User: The target is a catechol 2,3-dioxygenase-like lactoylglutathione lyase family enzyme from Ktedonobacterales.

Target sequence: MSCALSTPLSCPHLRFLEDTMQLNHLNLCVSNVPEACSFFQRCFDLHLLQQHKKALAVLSDEHCFTLVLMNPQALQQEMRPYPDGFHIGFLLDTPEQVEQTYQRLVAEGVQFLHEPRKIRKSYGFYFTALDDILFEVSCPLSLQATAPQESA

Starting binder: PSEVLKRVKKLRPLFLLVAKQIVAIEAQEAGDKEFASKSYLNYTDEDVAEILEKYVSPEEIEEIFAGDERQ

A model of the two together, with the target as the first chain:
């Protein structure tokens, strides 16, 4: 008989998929759905599942997390500023991937306060986009971690 | 029950919420004061199907259901 204990001792994300509650979707209010939809597809490779006029779009990542973009004004609701501290993070595996993402965002005209840098046990950067939403892109650093070469 | 209603009942909860948002937008654009005046969170499956059948093109209805299937 096959042993039930053959579940792999893989990385922690596989355990999340098998055993526990998962945060699997978010409805993000944006004032310009086509712009936000293009931003997430071009900058973060999210893929479009459906779109409704200029009012709503549904995107997915490779892990079946679902991002709904909705303009509250389409339901005659007010779009309010995001409070300080609200942010969205993208976790990558390596500093090289973080740097590649940074360069992609530079090419898209995104403005940054700082280049990617080491912060404690992470390597990454912050920026704002869309409705002044704060974004973080980072990766963990290994025990032998060295920051990649700085790029302009 | 209509074919649309049967499909609404099969939507996973996330996509049912999306469908409620879409039909609320459509009811408001159509000037349907009965549906536009109540919270889409309180729409029943029957409300969603009715608004779809009244106001949404067949092509857009298929897109609404296809989103659930694409994930």
């Amino acid at each position: 008989m096959s042993c039930a204990l053959s579940t792999p001792l893989s990385c922690p994300h596989l355990r999340f998929l098998e055993d526990t509650m998962q945060l699997n979707h978010l409805n993000l209010c944006v004032s310009n759905v086509p712009e936000a939809c293009s931003f997430f597809q071009r900058c973060f490779d999210l893929h479009l599942l459906q779109q409704h006029k200029k009012a709503l779009a549904v995107l997915s990542d490779e892990h079946c997390f679902t991002l709904v973009l909705m303009n509250p004004q389409a339901l005659q609701q007010e779009m309010r500023p995001y409070p300080d501290g609200f942010h969205i993070g993208f976790l990558l595996d390596t500093p090289e991937q973080v740097e590649q993402t940074y360069q992609r965002l530079v090419a898209e005209g995104v403005q940054f306060l700082h280049e990617p840098r080491k912060i404690r046990k992470s390597y990454g950067f912050y920026f704002t986009a869309l409705d002044d939403i704060l974004f973080e892109v980072s990766c963990p650093l290994s025990l032998q971690a060295t920051a990649p070469q700085e790029s302009a | 029950p209509s074919e649309v209603l049967k499909r609404v009942k099969k939507l996973r909860p996330l996509f049912l919420l999306v469908a409620k948002q879409i039909v609320a937008i459509e009811a408001q654009e159509a000037g349907d004061k009965e549906f536009a005046s109540k919270s889409y969170l309180n729409y029943t499956d029957e409300d969603v199907a009715e608004i779809l059948e009244k106001y949404v093109s067949p092509e857009e209805i298929e897109e609404i259901f296809a989103g659930d299937e694409r994930q």

All structures and binding outcomes here are computed predictions, not laboratory measurements.

What happens with p.Phe15Tyr, p.Val18Asn and p.Glu63Pro together in the binder?

Advisor: This mutant ranks worse, so the starting design remains the running best. Originally, binder Val18 rests against target Val58 and Val68, while binder Phe15 and Glu63 only graze the target. The mutant cannot be placed reliably. A polar asparagine on a hydrophobic patch or a proline in a helix could be responsible, but neither is tested alone.

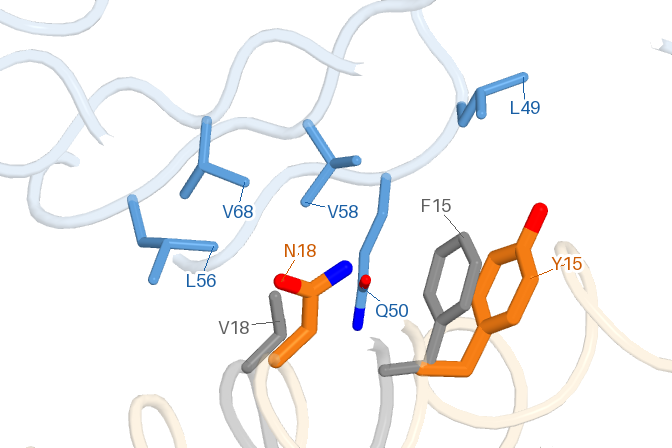
Binder p.Val18Asn and p.Phe15Tyr near target Leu49, Gln50, Val58 and Val68, with old side chains gray, new ones orange and target residues blue. The close-ups each come from a single predicted structure, whose polar contacts are dashed; the discussion ignores those that don't recur across predictions.

User: What about p.Phe15Gln, p.Gln21Met and p.Asp68Leu?

Advisor: The combination is predicted to bind better and becomes the running best. Binder position 21 gives up a hydrogen bond to target Asn27, but methionine extends its packing from target Leu56 to Val68 and Met70, plausibly suiting that nonpolar surface. Binder Leu68 newly meets target Gln50, while binder Gln15 makes no lasting contact. No single substitution can take the credit.

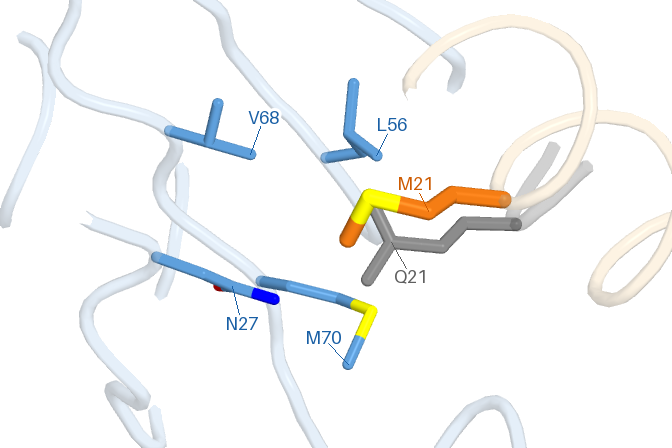
Binder p.Gln21Met with target Asn27, Leu56, Val68 and Met70.

User: How does p.Leu17Phe fare?

Advisor: It comes out behind in the prediction and is dropped. Leucine skims target His25, and phenylalanine merely skims target Asn27. Meanwhile, binder Met21 loses target Val68, and binder Ile25 shifts from target Leu56 to His52. The ring may disturb nearby packing while adding little.

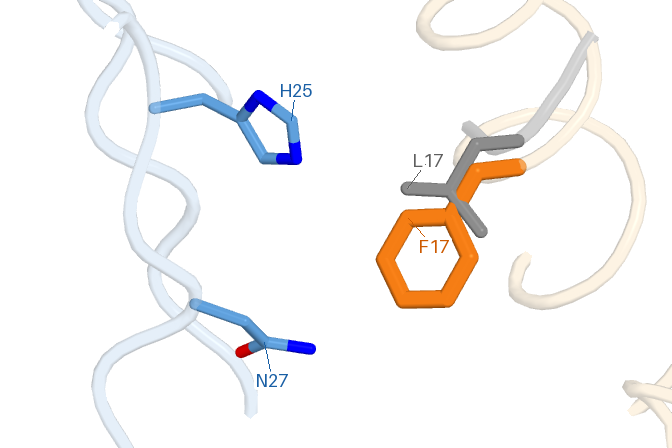
Binder p.Leu17Phe beside target His25 and Asn27.

User: And p.Leu14Ala?

Advisor: This substitution is predicted to diminish binding, so leucine stays. Binder Leu14 lies against target His25 and Thr66, which alanine seems too short to reach. A hydrogen bond from binder Gln71 to target Gln50 also disappears.

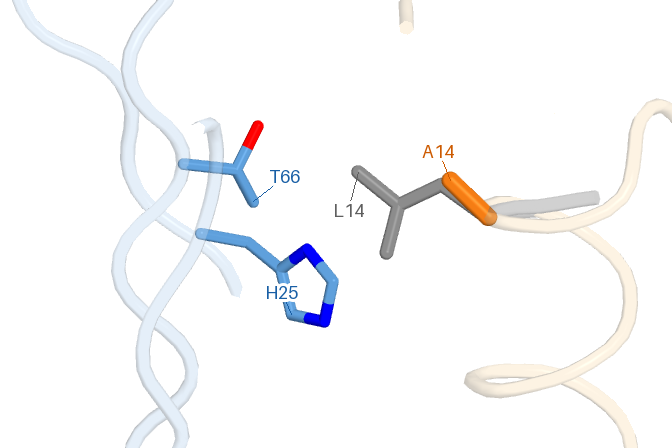
Binder p.Leu14Ala near target His25 and Thr66.

User: What does p.Gln28His do?

Advisor: It comes out ahead in the prediction and is carried forward. Histidine preserves glutamine's packing against target Leu75 and Gln76 and adds a hydrogen bond to that Gln76. Its ring probably helps by offering both a flat surface and a polar nitrogen.

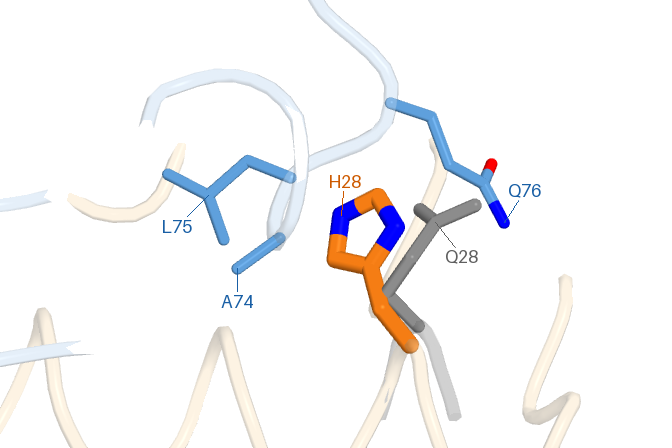
Binder p.Gln28His with target Ala74, Leu75 and Gln76.

User: How about p.Gln71Val, at the binder's C-terminus?

Advisor: The mutant ranks better and is the new running best. Both side chains touch Val58 on a target strand, but valine is plausibly the better hydrophobic partner. Other shifts may contribute: binder Ile22 gains target Gln50 and Leu56, which binder Leu68 and Ile25 respectively release.

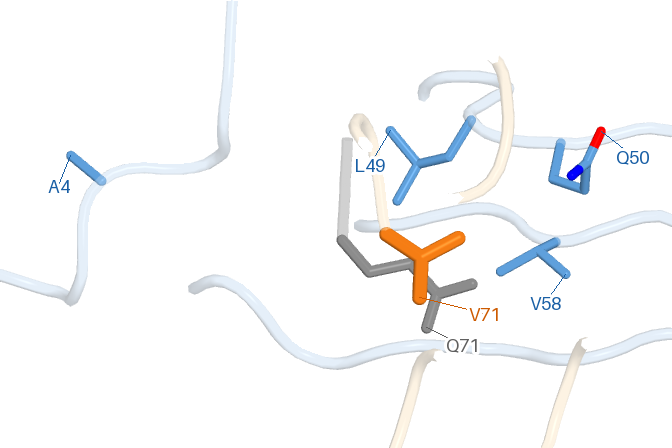
Binder p.Gln71Val near target Leu49, Gln50 and Val58.

User: What follows from p.Glu26Lys?

Advisor: It is predicted to bind far worse, and glutamate stays. Binder Glu26 leans on target His52, hydrogen-bonds to it and forms a salt bridge with Lys53 in a target loop. Lysine still touches the histidine but loses the polar interactions and brings positive charges together, which likely explains the large setback.

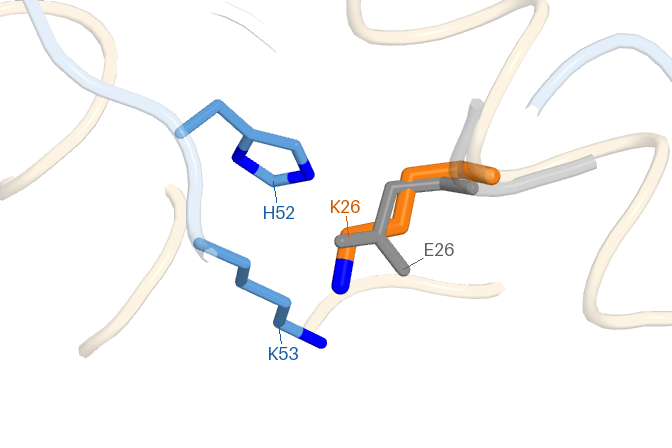
Binder p.Glu26Lys beside target His52 and Lys53.

User: And p.Val71Glu?

Advisor: That ranks worse, leaving valine in place. Glutamate contacts target Leu49 instead of Val58, and binder Arg70 stops packing against that leucine. A charged side chain appears less suited to this nonpolar patch.

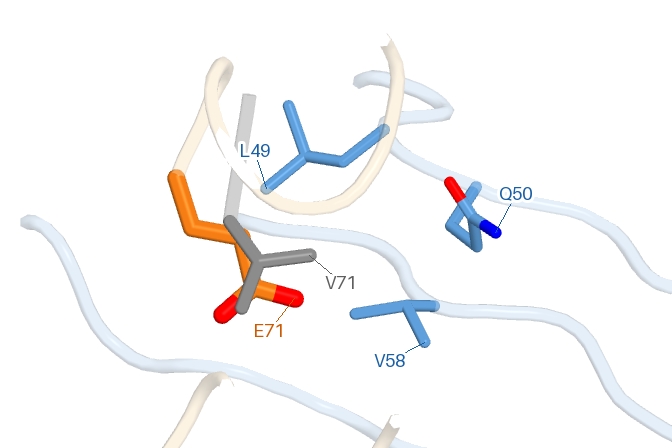
Binder p.Val71Glu with target Leu49, Gln50 and Val58.

User: What is the effect of p.Ile25Gln?

Advisor: The mutant comes out behind in the prediction and is set aside. Binder Ile25 sits against target His52 and Ala55. Glutamine retains the alanine contact and hydrogen-bonds to the histidine, but binder Met21 loses target Leu56, and binder His28 loses its bond to target Gln76. The new hydrogen bond apparently cannot repay those losses.

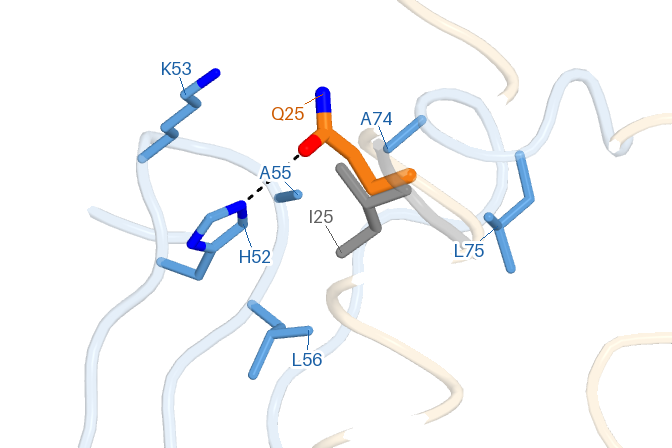
Binder p.Ile25Gln among target His52, Lys53, Ala55 and Leu56.

User: How do p.Ile22Val, p.Glu29Asp and p.Ile64Glu do together?

Advisor: They are predicted to diminish binding, and none is kept. Binder Ile22 spans target Gln50, His52 and Leu56, whereas the smaller valine reaches only the histidine. Binder Asp29 maintains the salt bridge to target Lys53, without glutamate's packing, and binder Glu64 adds hydrogen bonds to target Gln50 and His52. Lost packing may outweigh the polar gains, though the effects cannot be separated.

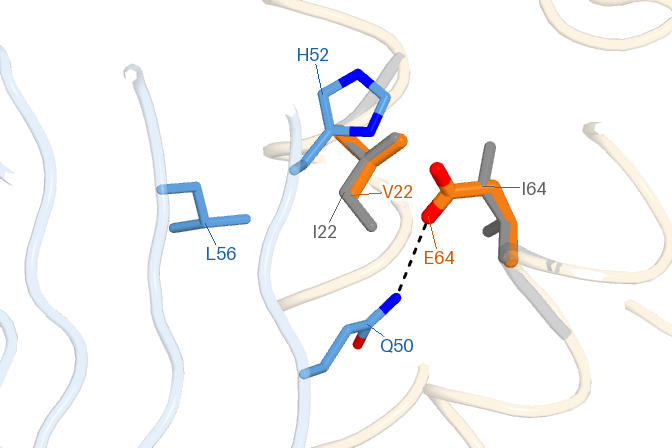
Binder p.Ile22Val and p.Ile64Glu near target Gln50, His52 and Leu56.

User: What about p.Leu14Ile?

Advisor: It ranks about the same, so the running best keeps leucine. Isoleucine holds on to target His25 but not Thr66. Alongside the alanine result, this suggests that enough hydrophobic bulk to reach the histidine is what matters.

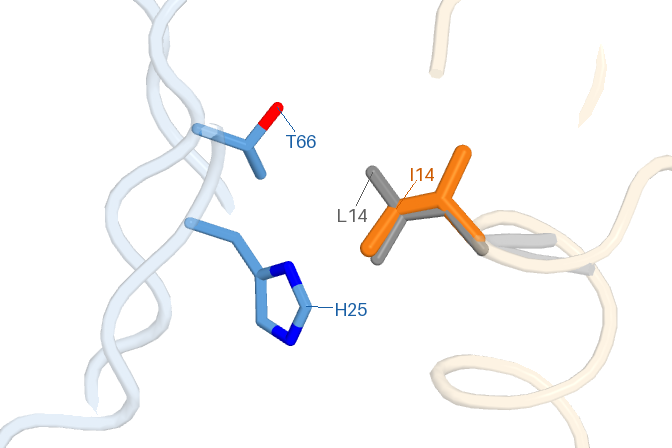
Binder p.Leu14Ile beside target His25 and Thr66.

User: What happens with p.Ala24Trp, p.Glu26Ala and p.Gly67Asn?

Advisor: This mutant comes out far behind in the prediction and is discarded. From positions that previously made little contact, binder Trp24 reaches target Met70 and Leu75, and binder Asn67 hydrogen-bonds to target Gln50. However, binder Ala26 lets go of target His52 and Lys53, while binder Met21 and His28 lose target Met70 and Gln76, respectively. Removing the glutamate is a likely cause, given p.Glu26Lys, but tryptophan may also crowd its neighbours.

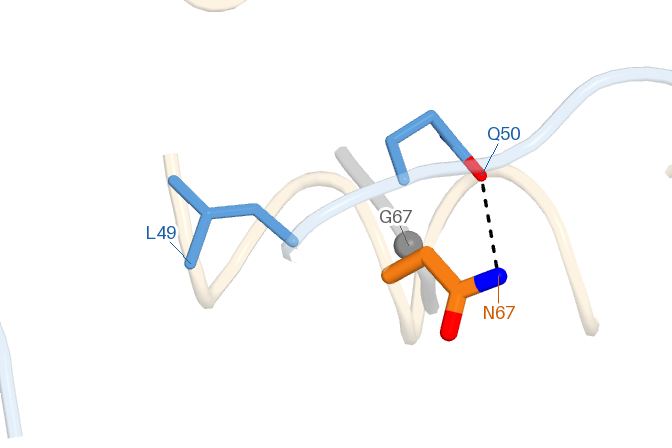
Binder p.Gly67Asn with target Leu49 and Gln50.

User: And p.Met21Ile?

Advisor: Predicted binding is essentially unchanged, and methionine stays. Isoleucine still covers target Leu56 and Met70, though it misses Val68. Either hydrophobic side chain seems adequate against these strands.

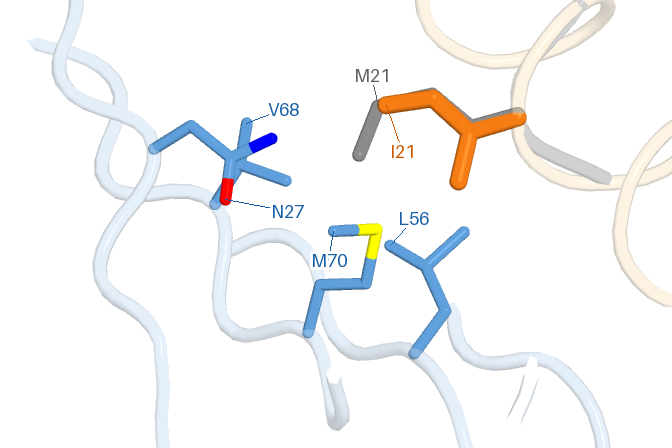
Binder p.Met21Ile near target Asn27, Leu56, Val68 and Met70.

User: How does p.Ile25Trp compare?

Advisor: It ranks far worse and is not retained. Tryptophan keeps isoleucine's contacts with target His52 and Ala55 and also presses on target Lys53, whose salt bridge switches from binder Glu29 to Glu60. Binder Met21 loses target Leu56 as well. The ring is probably too large to fit without rearranging the interface.

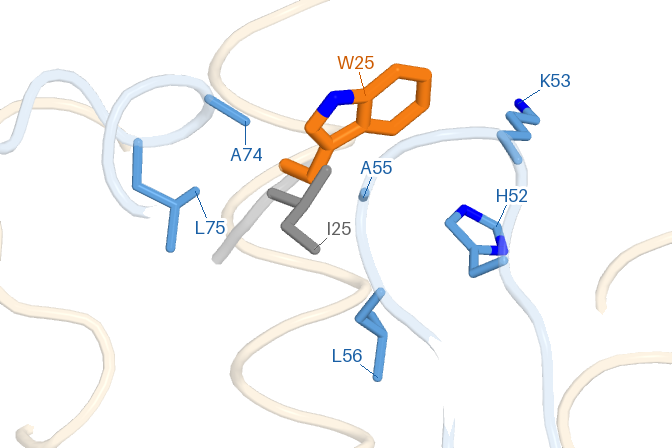
Binder p.Ile25Trp among target His52, Lys53, Ala55 and Leu56.

User: What does p.Leu17Thr do?

Advisor: It comes out level in the prediction, leaving the running best unchanged. Threonine gives up leucine's faint touch on target His25. That contact seems dispensable, even though the bulkier phenylalanine is disfavored here.

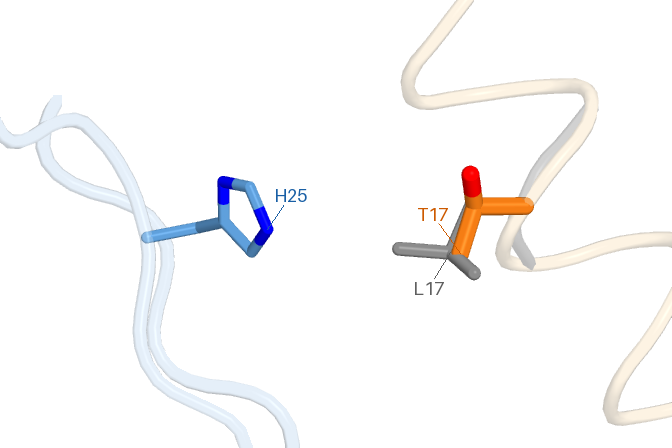
Binder p.Leu17Thr beside target His25.

User: How about p.Tyr40Ile?

Advisor: The mutant is predicted to bind worse, so tyrosine stays. From a binder loop, Tyr40 rests on Leu75 in a target helix, which isoleucine hardly reaches. The longer aromatic side chain presumably spans the gap better.

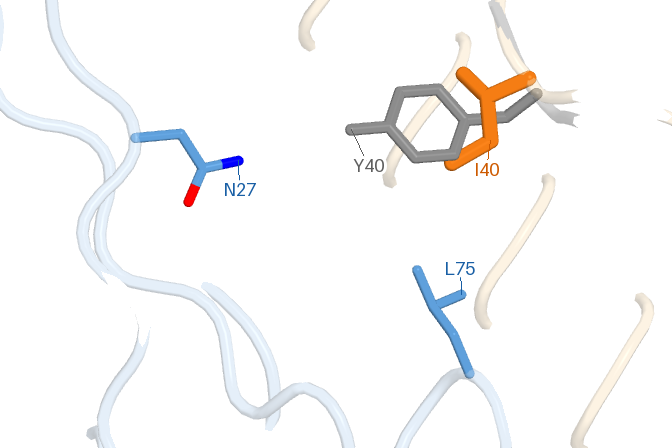
Binder p.Tyr40Ile with target Asn27 and Leu75.

User: And p.Leu14Glu, p.Glu26Asp and p.Val71Phe?

Advisor: Together they rank worse and are dropped. Binder Glu14 loses leucine's contacts with target His25 and Thr66. Binder Asp26 keeps the polar links to target His52 and Lys53 but no longer packs against the histidine. Binder Phe71 spreads from target Val58 onto Leu49 and Gln50. The loss at position 14 echoes p.Leu14Ala, although any of these substitutions could contribute.

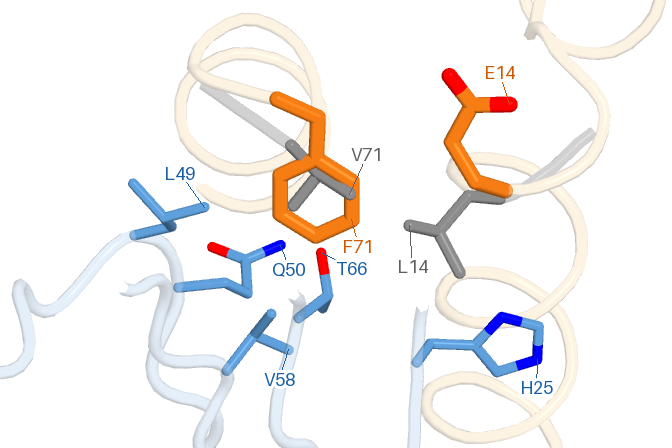
Binder p.Val71Phe and p.Leu14Glu near target His25, Leu49, Gln50, Val58 and Thr66.

User: Which design is best overall?

Advisor: The one carrying p.Phe15Gln, p.Gln21Met, p.Gln28His, p.Asp68Leu and p.Gln71Val. It ranks far better than the start, and its interface is predicted with confidence.

Its sequence: PSEVLKRVKKLRPLQLLVAKMIVAIEAHEAGDKEFASKSYLNYTDEDVAEILEKYVSPEEIEEIFAGLERV

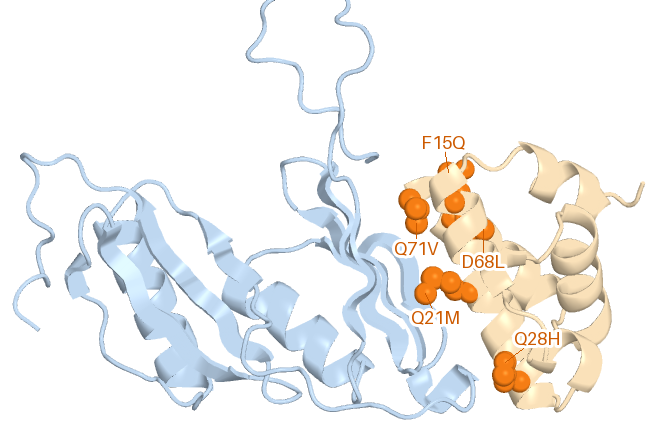
The whole final complex, with the target pale blue, the binder pale orange and side chains that differ from the start as orange spheres.

User: What does this target want from a binder?

Advisor: The predictions favor a binder helix that lays medium-sized hydrophobic side chains across the target's strands. That means leucine or isoleucine at 14 for target His25, valine at 18 for target Val58, methionine or isoleucine at 21 for target Leu56 and Met70, and isoleucines at 22 and 25 around target His52.

On the same helix, they favor glutamate at 26 for target His52 and Lys53, an acidic residue at 29 for that lysine, and histidine at 28 for target Leu75 and Gln76. Beyond it, binder Tyr40 and Val71 cover target Leu75 and Val58, while binder Ile64 and Arg70 make backbone-mediated hydrogen bonds with target Gln50 and Leu49.

In the binder, the predictions argue against positive charge at 26, large rings at 17 or 25, glutamine at 25, glutamate at 71, alanine at 14 and isoleucine at 40. They also disfavor adding contacts at the expense of the central packing or the salt bridges to target Lys53.